User: Which surface of ApaG, the Co2+/Mg2+ efflux protein from a Planctomycetota bacterium, does this antibody Fv cover?

Target: MQERRPQTGHSDVVTEGIRVRVGAQYLPDQSDPDAGRFCFVYRVVISNEGDRWAQLCSRHWIIRDADNEVEEVHGAGVVGFQPALNPGESFDYVSGCPLRTSWGTMEGWFEMVREDGSRFRARIGRFFLAPTTAPISSVQP

Starting Fv: VH: EVQLLESGGGLVQPGGSLRLSCAASGLTFSDHTFTWVRQAPGKGLEWVSGIRINASFPYYADSVKGRFTISRDNSKNTLYLQMNSLRAEDTAVYYCAKQIFPNYRFDYWGQGTLVTVSS VL: DIQMTQSPSSLSASVGDRVTITCRSSQGIYKALAWYQQKPEKAPQSLIYAASTLQSGVPSRFSGSGSGTDFTLTISNLQPEDFATYYCQQSLVFFATFGGGTKVEIK

The predicted pose of the binder on its target:
């Protein structure tokens, strides 16, 4: 277990040279707690810190709320892109996630492909969706 | 060839009820998020209600909250909208749409079904 | 709610013209913006997503740009089949909101 991170609720994981940093931020103006509507945005930063080219092909998300209700989402790319990253390059995006509870978690992986056609899963470490997490502006390359 | 086909629209008096259905084909229904979007005559588009892959997790616009109930039956590849306590301002064409989750655009739309609420 | 303000509400142009439609959000939405085309008595159809990415099958005369709060849809070399109403939509959160629409009339 890796416990060196501050209590930001963010994640930062490296898999085969691909670094995935993710964090979420609560949107009070888009939420209605009395109606069970808790809206978050999350920022993903994907960085190639290795020495070989890689391309993101697909995403897999595991979304868990405070009642332990789980939803899994998979699909091609991220926000309509399949980023191809040379060493030293990065790609970032922001998207929303609604929960029925005031907090939850997200985790998963990106399916990556190398120039030679080999594949691997770049891990998305578990991060928290909660009103107390650090702002997503702090999720940086 | 994804197809979404709405049905159940019609003329109803204020305070009445209707149930809309959306039959889906050409996709694995249980893998996707579905949404009702409505359009009043001569007006723009309004998101009404959505249901995620987990059917126990429905969402509603404030304008319909407490009156409308979205549901899905994965064994029948069908999305439903139960509309109660209908008001004149609910008059619209109701579209069934596939909403991409989590990046929330709509990639497939049905042809719509008209709901008219008037005395 | 994230409000989407679209302008103009209508425009009239000739075949071959270049037209530009604008969309502004009430808060930053990064590049989470989609455009739809709706022809009379038809459902909307996806045109552009992620601010600038064309949906498969959409002619290259359509283009989108912008990020943050200000976005544009451009139709180059306007064709008769482009007579339609165009809507922008923030796609940042599940609770979608749409612009008021822009009706493009071909002269």
């Amino acid at each position: 277990m890796q416990e060196r991170r501050p209590q930001t609720g963010h994640s930062d994981v490296v898999t085969e040279g691909i670094r995935v940093r993710v964090g979420a931020q609560y949107l009070p103006d888009q939420s209605d707690p009395d109606a069970g509507r808790f809206c978050f945005v999350y920022r993903v930063v994907i960085s190639n810190e290795g020495d070989r080219w890689a391309q993101l092909c697909s995403r897999h998300w595991i979304i868990r709320d405070a009642d332990n209700e789980v939803e899994e989402v998979h699909g091609a790319g991220v926000v309509g892109f399949q980023p191809a990253l040379n060493p030293g390059e990065s790609f970032d995006y922001v998207s929303g996630c609604p929960l029925r509870t005031s907090w939850g978690t997200m985790e998963g992986w990106f399916e990556m492909v190398r120039e030679d056609g080999s594949r691997f899963r770049a891990r998305i470490g578990r991060f928290f969706l909660a009103p107390t997490t650090a702002p997503i502006s702090s999720v940086q390359p | 060839e994804v197809q979404l086909l709405e049905s159940g629209g019609g003329l109803v008096q204020p305070g009445g009820s209707l149930r809309l259905s959306c039959a889906a084909s050409g996709l694995t229904f249980s893998d996707h998020t579905f949404t009702w979007v409505r359009q009043a005559p001569g007006k723009g588009l309004e998101w009404v209600s959505g249901i995620r892959i987990n059917a126990s997790f429905p969402y509603y616009a404030d304008s319909v909250k407490g009156r409308f109930t979205i549901s899905r039956d994965n064994s029948k590849n069908t999305l439903y909208l139960q509309m109660n306590s209908l008001r004149a301002e609910d008059t619209a064409v109701y579209y069934c749409a596939k909403q991409i989750f989590p990046n929330y655009r709509f990639d497939y739309w049905g042809q719509g079904t008209l709901v008219t609420v008037s005395s | 709610d994230i409000q989407m303000t679209q302008s103009p509400s209508s425009l009239s142009a000739s075949v071959g013209d270049r037209v530009t439609i604008t969309c502004r959000s009430s808060q930053g939405i990064y590049k989470a913006l989609a455009w739809y085309q709706q022809k009379p008595e038809k459902a909307p159809q996806s045109l552009i997503y992620a601010a600038s990415t064309l949906q498969s099958g959409v002619p290259s005369r359509f283009s989108g740009s912008g990020s943050g709060t200000d976005f544009t849809l451009t139709i180059s070399n306007l064709q008769p089949e482009d007579f339609a109403t165009y809507y922008c939509q923030q796609s940042l959160v599940f609770f979608a909101t749409f612009g008021g629409g822009t009706k493009v009339e071909i002269k």

Advisor: It covers strands and adjoining loops, where hydrophobic residues such as V41, V73 and P98 mix with charged R37, R59, E71 and R100. Target residues have no prefix; H: and L: mark the binder's heavy and light chains, each numbered sequentially. All structures and outcomes here are computed, with none measured experimentally.

User: What does L:Y49F do?

Advisor: This framework tyrosine rests on G80. Predicted binding is about the same, so the starting design remains the current lead. Phenylalanine keeps the contact, suggesting the hydroxyl adds little.

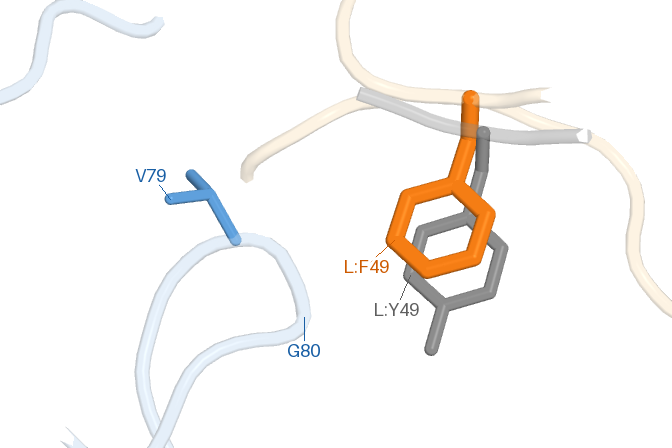
L:Y49F beside V79 and G80, with the old side chain gray, the new one orange and target residues blue. Throughout, dashed lines are the polar contacts of just the one model drawn; the text counts only contacts that most of the models share.

User: And L:Y49M/L92A?

Advisor: Besides the G80 contact, this alters CDR-L3's L:L92, which touches V41 and shares a backbone hydrogen bond with G96. Predicted binding is far weaker. No reliable placement emerges, so contacts cannot explain why.

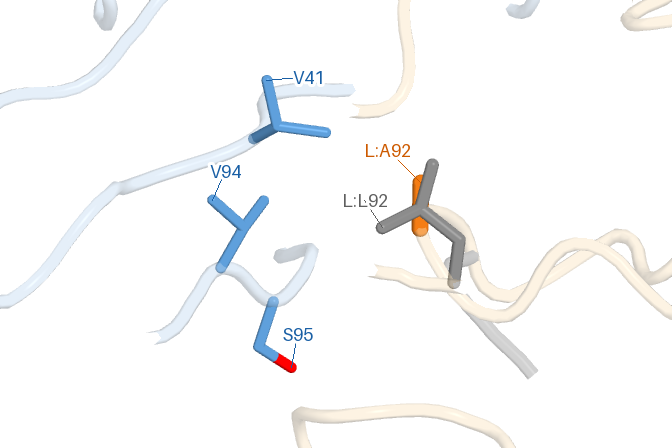
L:L92A with V41, V94 and S95.

User: What about H:F101W with L:L92F?

Advisor: In CDR-H3, H:F101 lies against I63 and V73, its backbone bonding to R59; L:L92 covers V41. The pair is expected to reduce affinity sharply. The rings add W61, C97 and V94 contacts, but H:N54 loses its backbone bond to E71. Extra bulk may shift the fit.

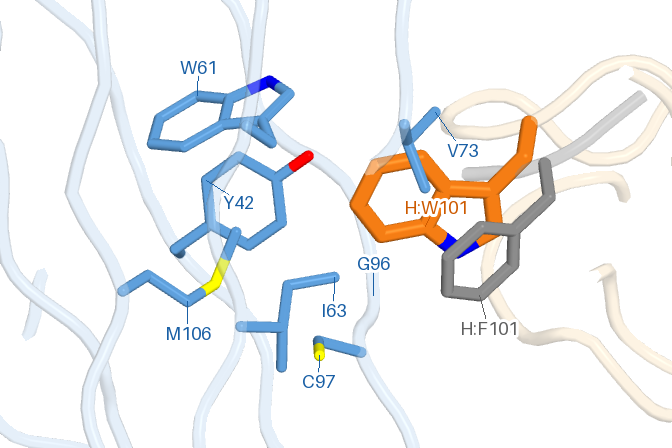
H:F101W among W61, I63, V73 and C97.

User: How does H:N54T/F57N with L:F95W fare?

Advisor: In CDR-H2, H:N54 bonds to E69 and E71, and H:F57 touches L99 and R100; CDR-L3's L:F95 meets R37 and P98. This mutant is predicted to improve binding and becomes the current lead. Threonine settles against E71, asparagine makes only glancing contact, and tryptophan additionally reaches C39 and hydrogen-bonds to Q30. Its larger ring and donor nitrogen plausibly help, though the substitutions come together.

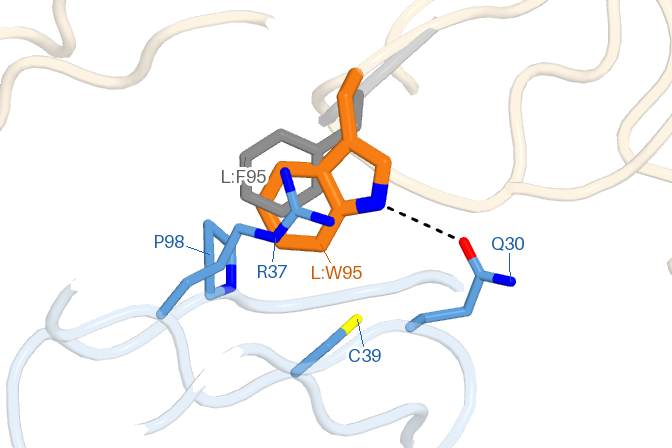
L:F95W with Q30, R37, C39 and P98.

User: What happens with L:F94W next door?

Advisor: L:F94 sits on P98. Predicted binding is weaker. Tryptophan only grazes P98, and CDR-H2 loses backbone bonds to E71 and R100, suggesting the bigger ring fits poorly.

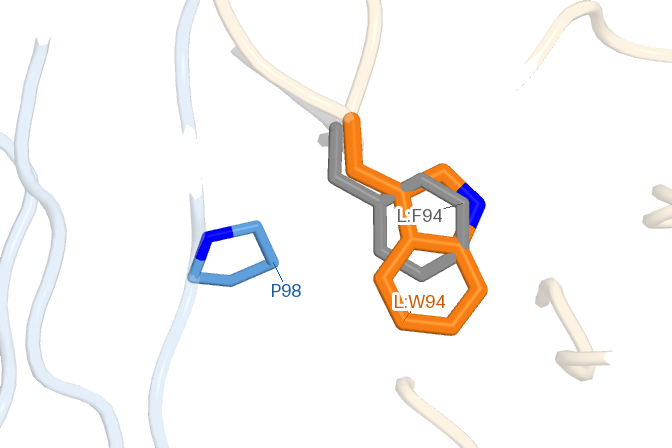
L:F94W beside P98.

User: And H:N57W/Y59L/N103T?

Advisor: H:N57 skims E71 and R100, H:Y59 spans R37, P98 and R100, and H:N103 touches V79. The combination is predicted to impair binding. Tryptophan covers P98 through R100 and threonine retains V79, but leucine merely brushes R37. Losing the tyrosine may outweigh the gains.

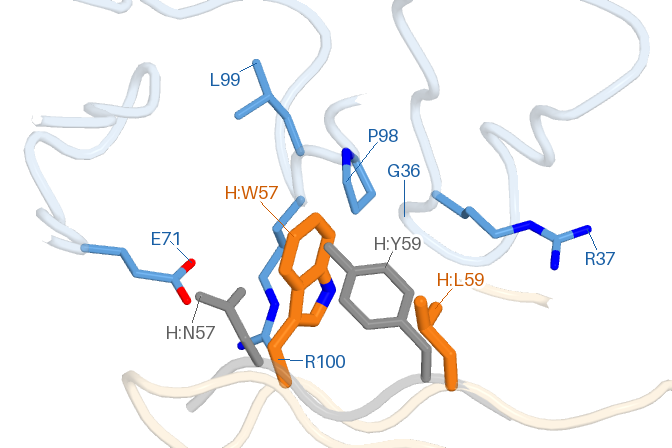
H:N57W/Y59L near R37, P98, L99 and R100.

User: What about L:V93W?

Advisor: This CDR-L3 valine contacts C39. Expected affinity is essentially unchanged, so valine stays. Tryptophan reaches further, including L27, F40 and V41, but CDR-H2 loses contacts with E71, R37 and P98, perhaps cancelling the benefit.

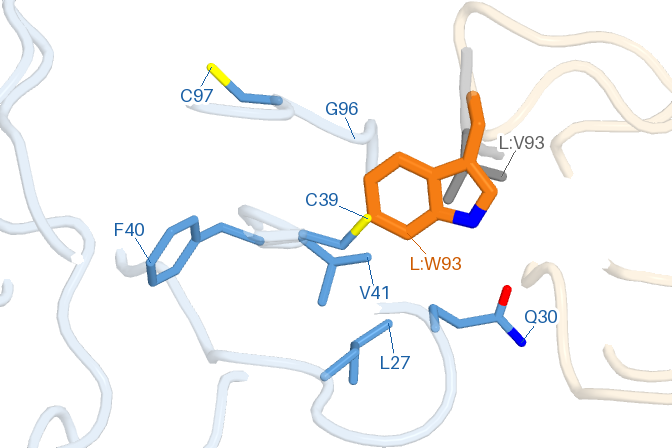
L:V93W among L27, Q30, C39, F40 and V41.

User: What does H:P58V do?

Advisor: This CDR-H2 proline bonds to R100 through its backbone. Predicted binding is stronger, making this mutant the current lead. Valine forms the same bond, so contacts leave the gain unexplained; releasing proline's backbone constraint might help.

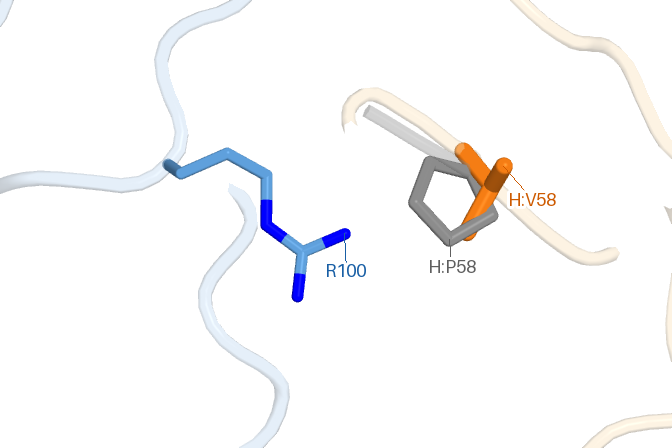
H:P58V beside R100.

User: And L:A32L?

Advisor: This CDR-L1 alanine has no consistent target partner. The substitution is expected to reduce affinity. Leucine grazes V94 and S95, while the salt bridge from H:K65 to D32 and the bond from L:W95 to Q30 disappear. The larger side chain may nudge the Fv aside.

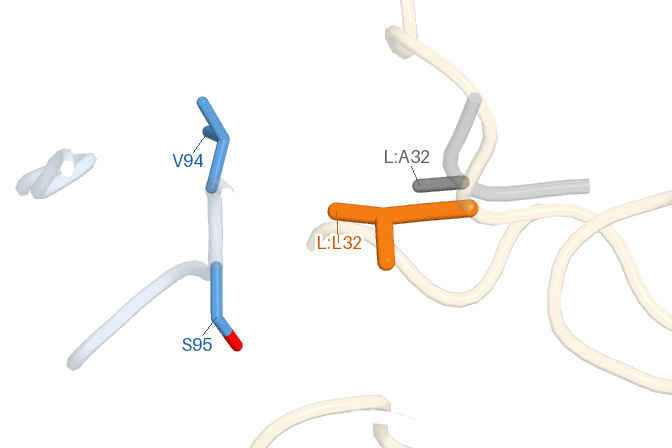
L:A32L near V94 and S95.

User: How about L:Q27G?

Advisor: This CDR-L1 glutamine lightly brushes Q30. Predicted binding holds level, and the current lead stands. Glycine gives up a contact that seems dispensable here.

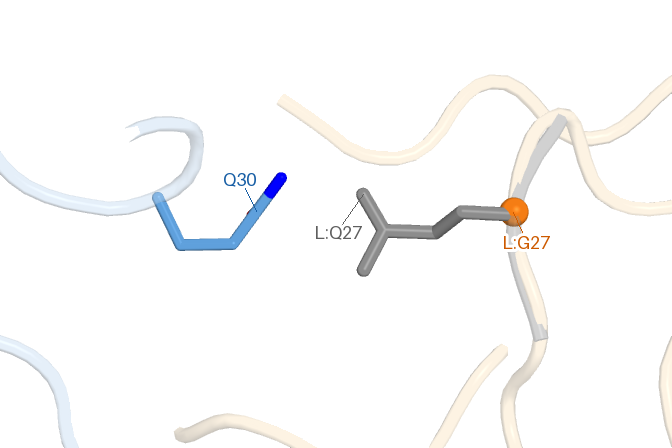
L:Q27G near Q30.

User: What about H:R52E/I53L?

Advisor: In CDR-H2, H:R52 forms a salt bridge with E71 and touches P98, while H:I53 meets E71 and V73. The pair is predicted to impair binding severely. Glutamate puts negative charge beside E71, leucine loses V73, and neighboring backbone bonds break. Repulsion is the likeliest cause, although it is not isolated.

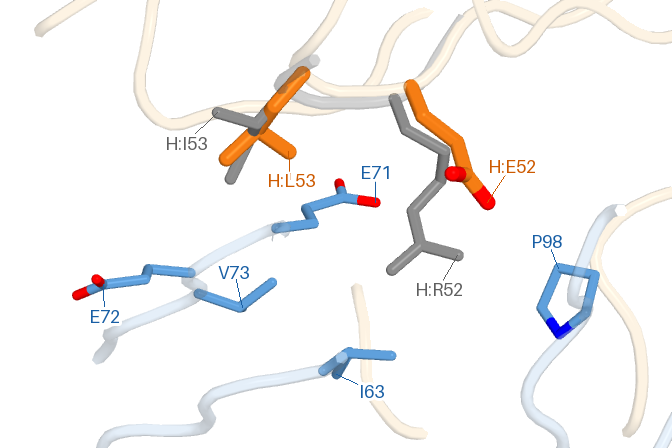
H:R52E/I53L with E71, V73 and P98.

User: And L:W95S?

Advisor: The tryptophan bonds to Q30 and lies against R37, C39 and P98. Predicted binding is weaker. Serine makes no lasting contact, and L:D1 loses its salt bridge to R37, supporting the value of a large ring here.

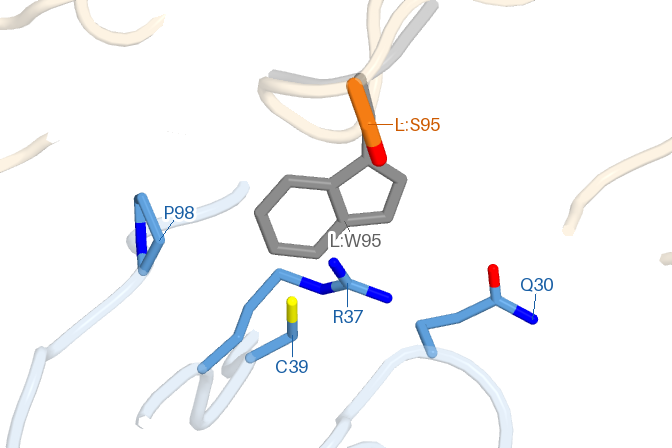
L:W95S with Q30, R37, C39 and P98.

User: How does H:I100D/P102E fare?

Advisor: In CDR-H3, H:I100 skims R59, while H:P102 rests on R59 and bonds to S95 through its backbone. The pair is expected to enhance affinity and joins the current lead. Aspartate still only skims R59, but glutamate forms a salt bridge with it, a hydrogen bond to Y42 and a backbone bond with V79. Complementary charge probably compensates for H:F101 leaving R59, I63 and V73.

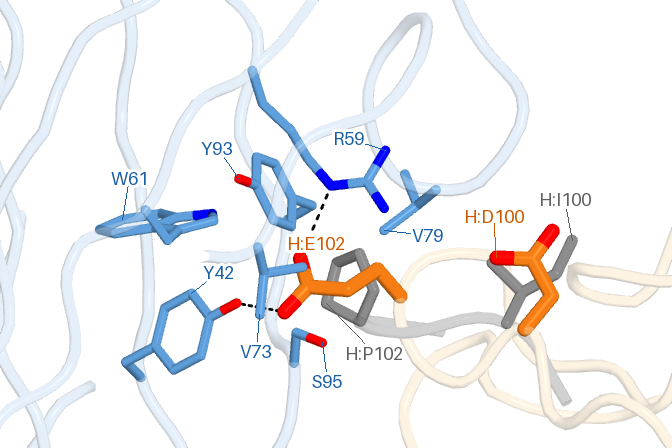
H:I100D/P102E among Y42, R59, V79 and S95.

User: What does H:Y59L do alone?

Advisor: The tyrosine now spans R37, P98, L99 and R100, hydrogen-bonding to the L99 and R100 backbone. Replacing it is predicted to impair binding. Leucine retains only R37 and P98, probably because it lacks the ring's reach and hydroxyl.

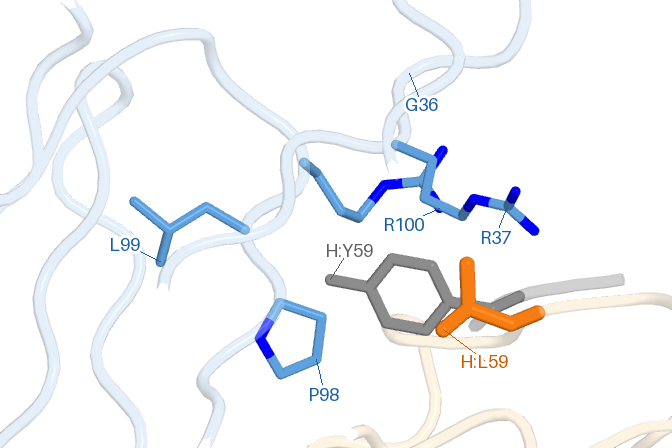
H:Y59L with R37, P98, L99 and R100.

User: And H:D31L?

Advisor: This CDR-H1 aspartate just reaches H74. Expected affinity hardly moves, so aspartate stays. Leucine finds no stable partner, consistent with a peripheral position.

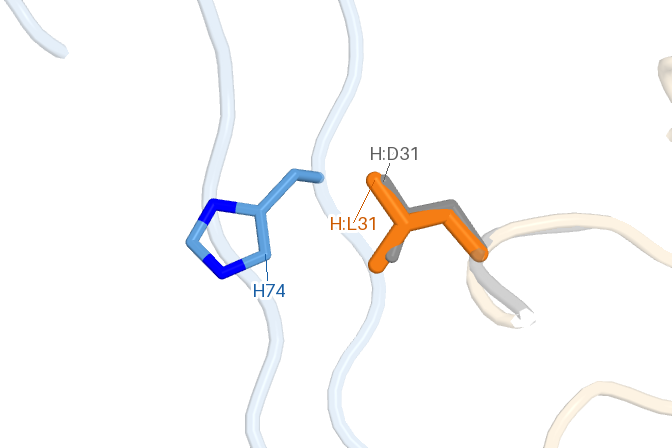
H:D31L near H74.

User: What about H:Y59R/F101K with L:A50L?

Advisor: H:Y59 holds R37 and P98 through R100, H:F101 now touches G96, and CDR-L2's L:A50 grazes V79. Predicted binding is much weaker. The Fv docks differently, with arginine unengaged, lysine at R43, S137 and Q140, and leucine at L27 and Q30. Added positive charge near the target's arginines may disfavor the earlier placement, but no single substitution can be blamed.

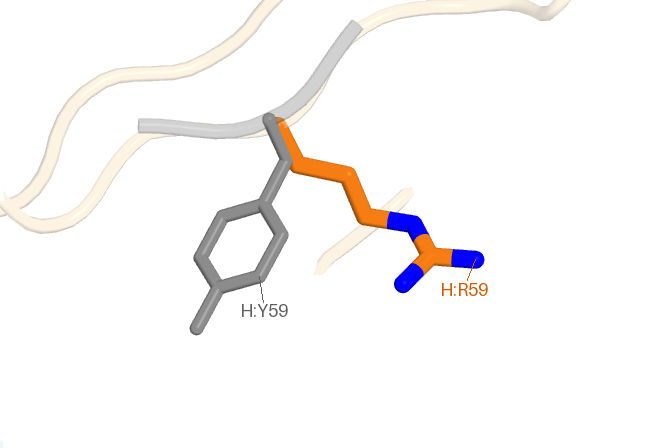
H:Y59R, with the old binder laid onto the new pose and no target residue close enough to draw.

User: Which design is best overall?

Advisor: The one carrying H:N54T/F57N/P58V/I100D/P102E and L:F95W. Its predicted binding is far stronger than the starting design's, and its interface is confidently modelled.

Final Fv: VH: EVQLLESGGGLVQPGGSLRLSCAASGLTFSDHTFTWVRQAPGKGLEWVSGIRITASNVYYADSVKGRFTISRDNSKNTLYLQMNSLRAEDTAVYYCAKQDFENYRFDYWGQGTLVTVSS VL: DIQMTQSPSSLSASVGDRVTITCRSSQGIYKALAWYQQKPEKAPQSLIYAASTLQSGVPSRFSGSGSGTDFTLTISNLQPEDFATYYCQQSLVFWATFGGGTKVEIK

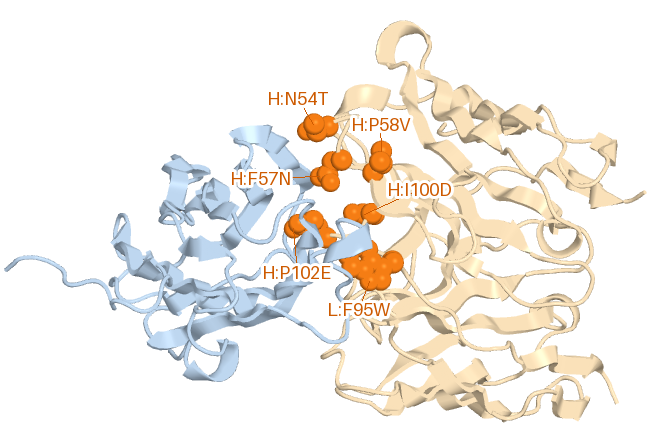
The final complex, with the target pale blue, the binder pale orange and changed side chains as orange spheres.

User: What does this target want from a binder?

Advisor: The predictions favor matched charges: arginine at H:52 facing E71, and glutamate at H:102 facing R59, introduced alongside aspartate at H:100. Around P98 they favor particular aromatics: tyrosine at H:59, phenylalanine at L:94 and tryptophan at L:95. In CDR-H2, valine is preferred to proline at H:58, while H:T54 and H:N57 offer hydrogen bonds to E71, though their separate value is unknown.

They disfavor shrinking H:Y59 or L:W95 and enlarging L:A32 or L:F94. Combined substitutions also warn against negative charge beside E71, positive charge near the target's arginines, and extra bulk at H:101 and L:92 together. More local contact does not reliably strengthen predicted binding when bonds elsewhere are lost.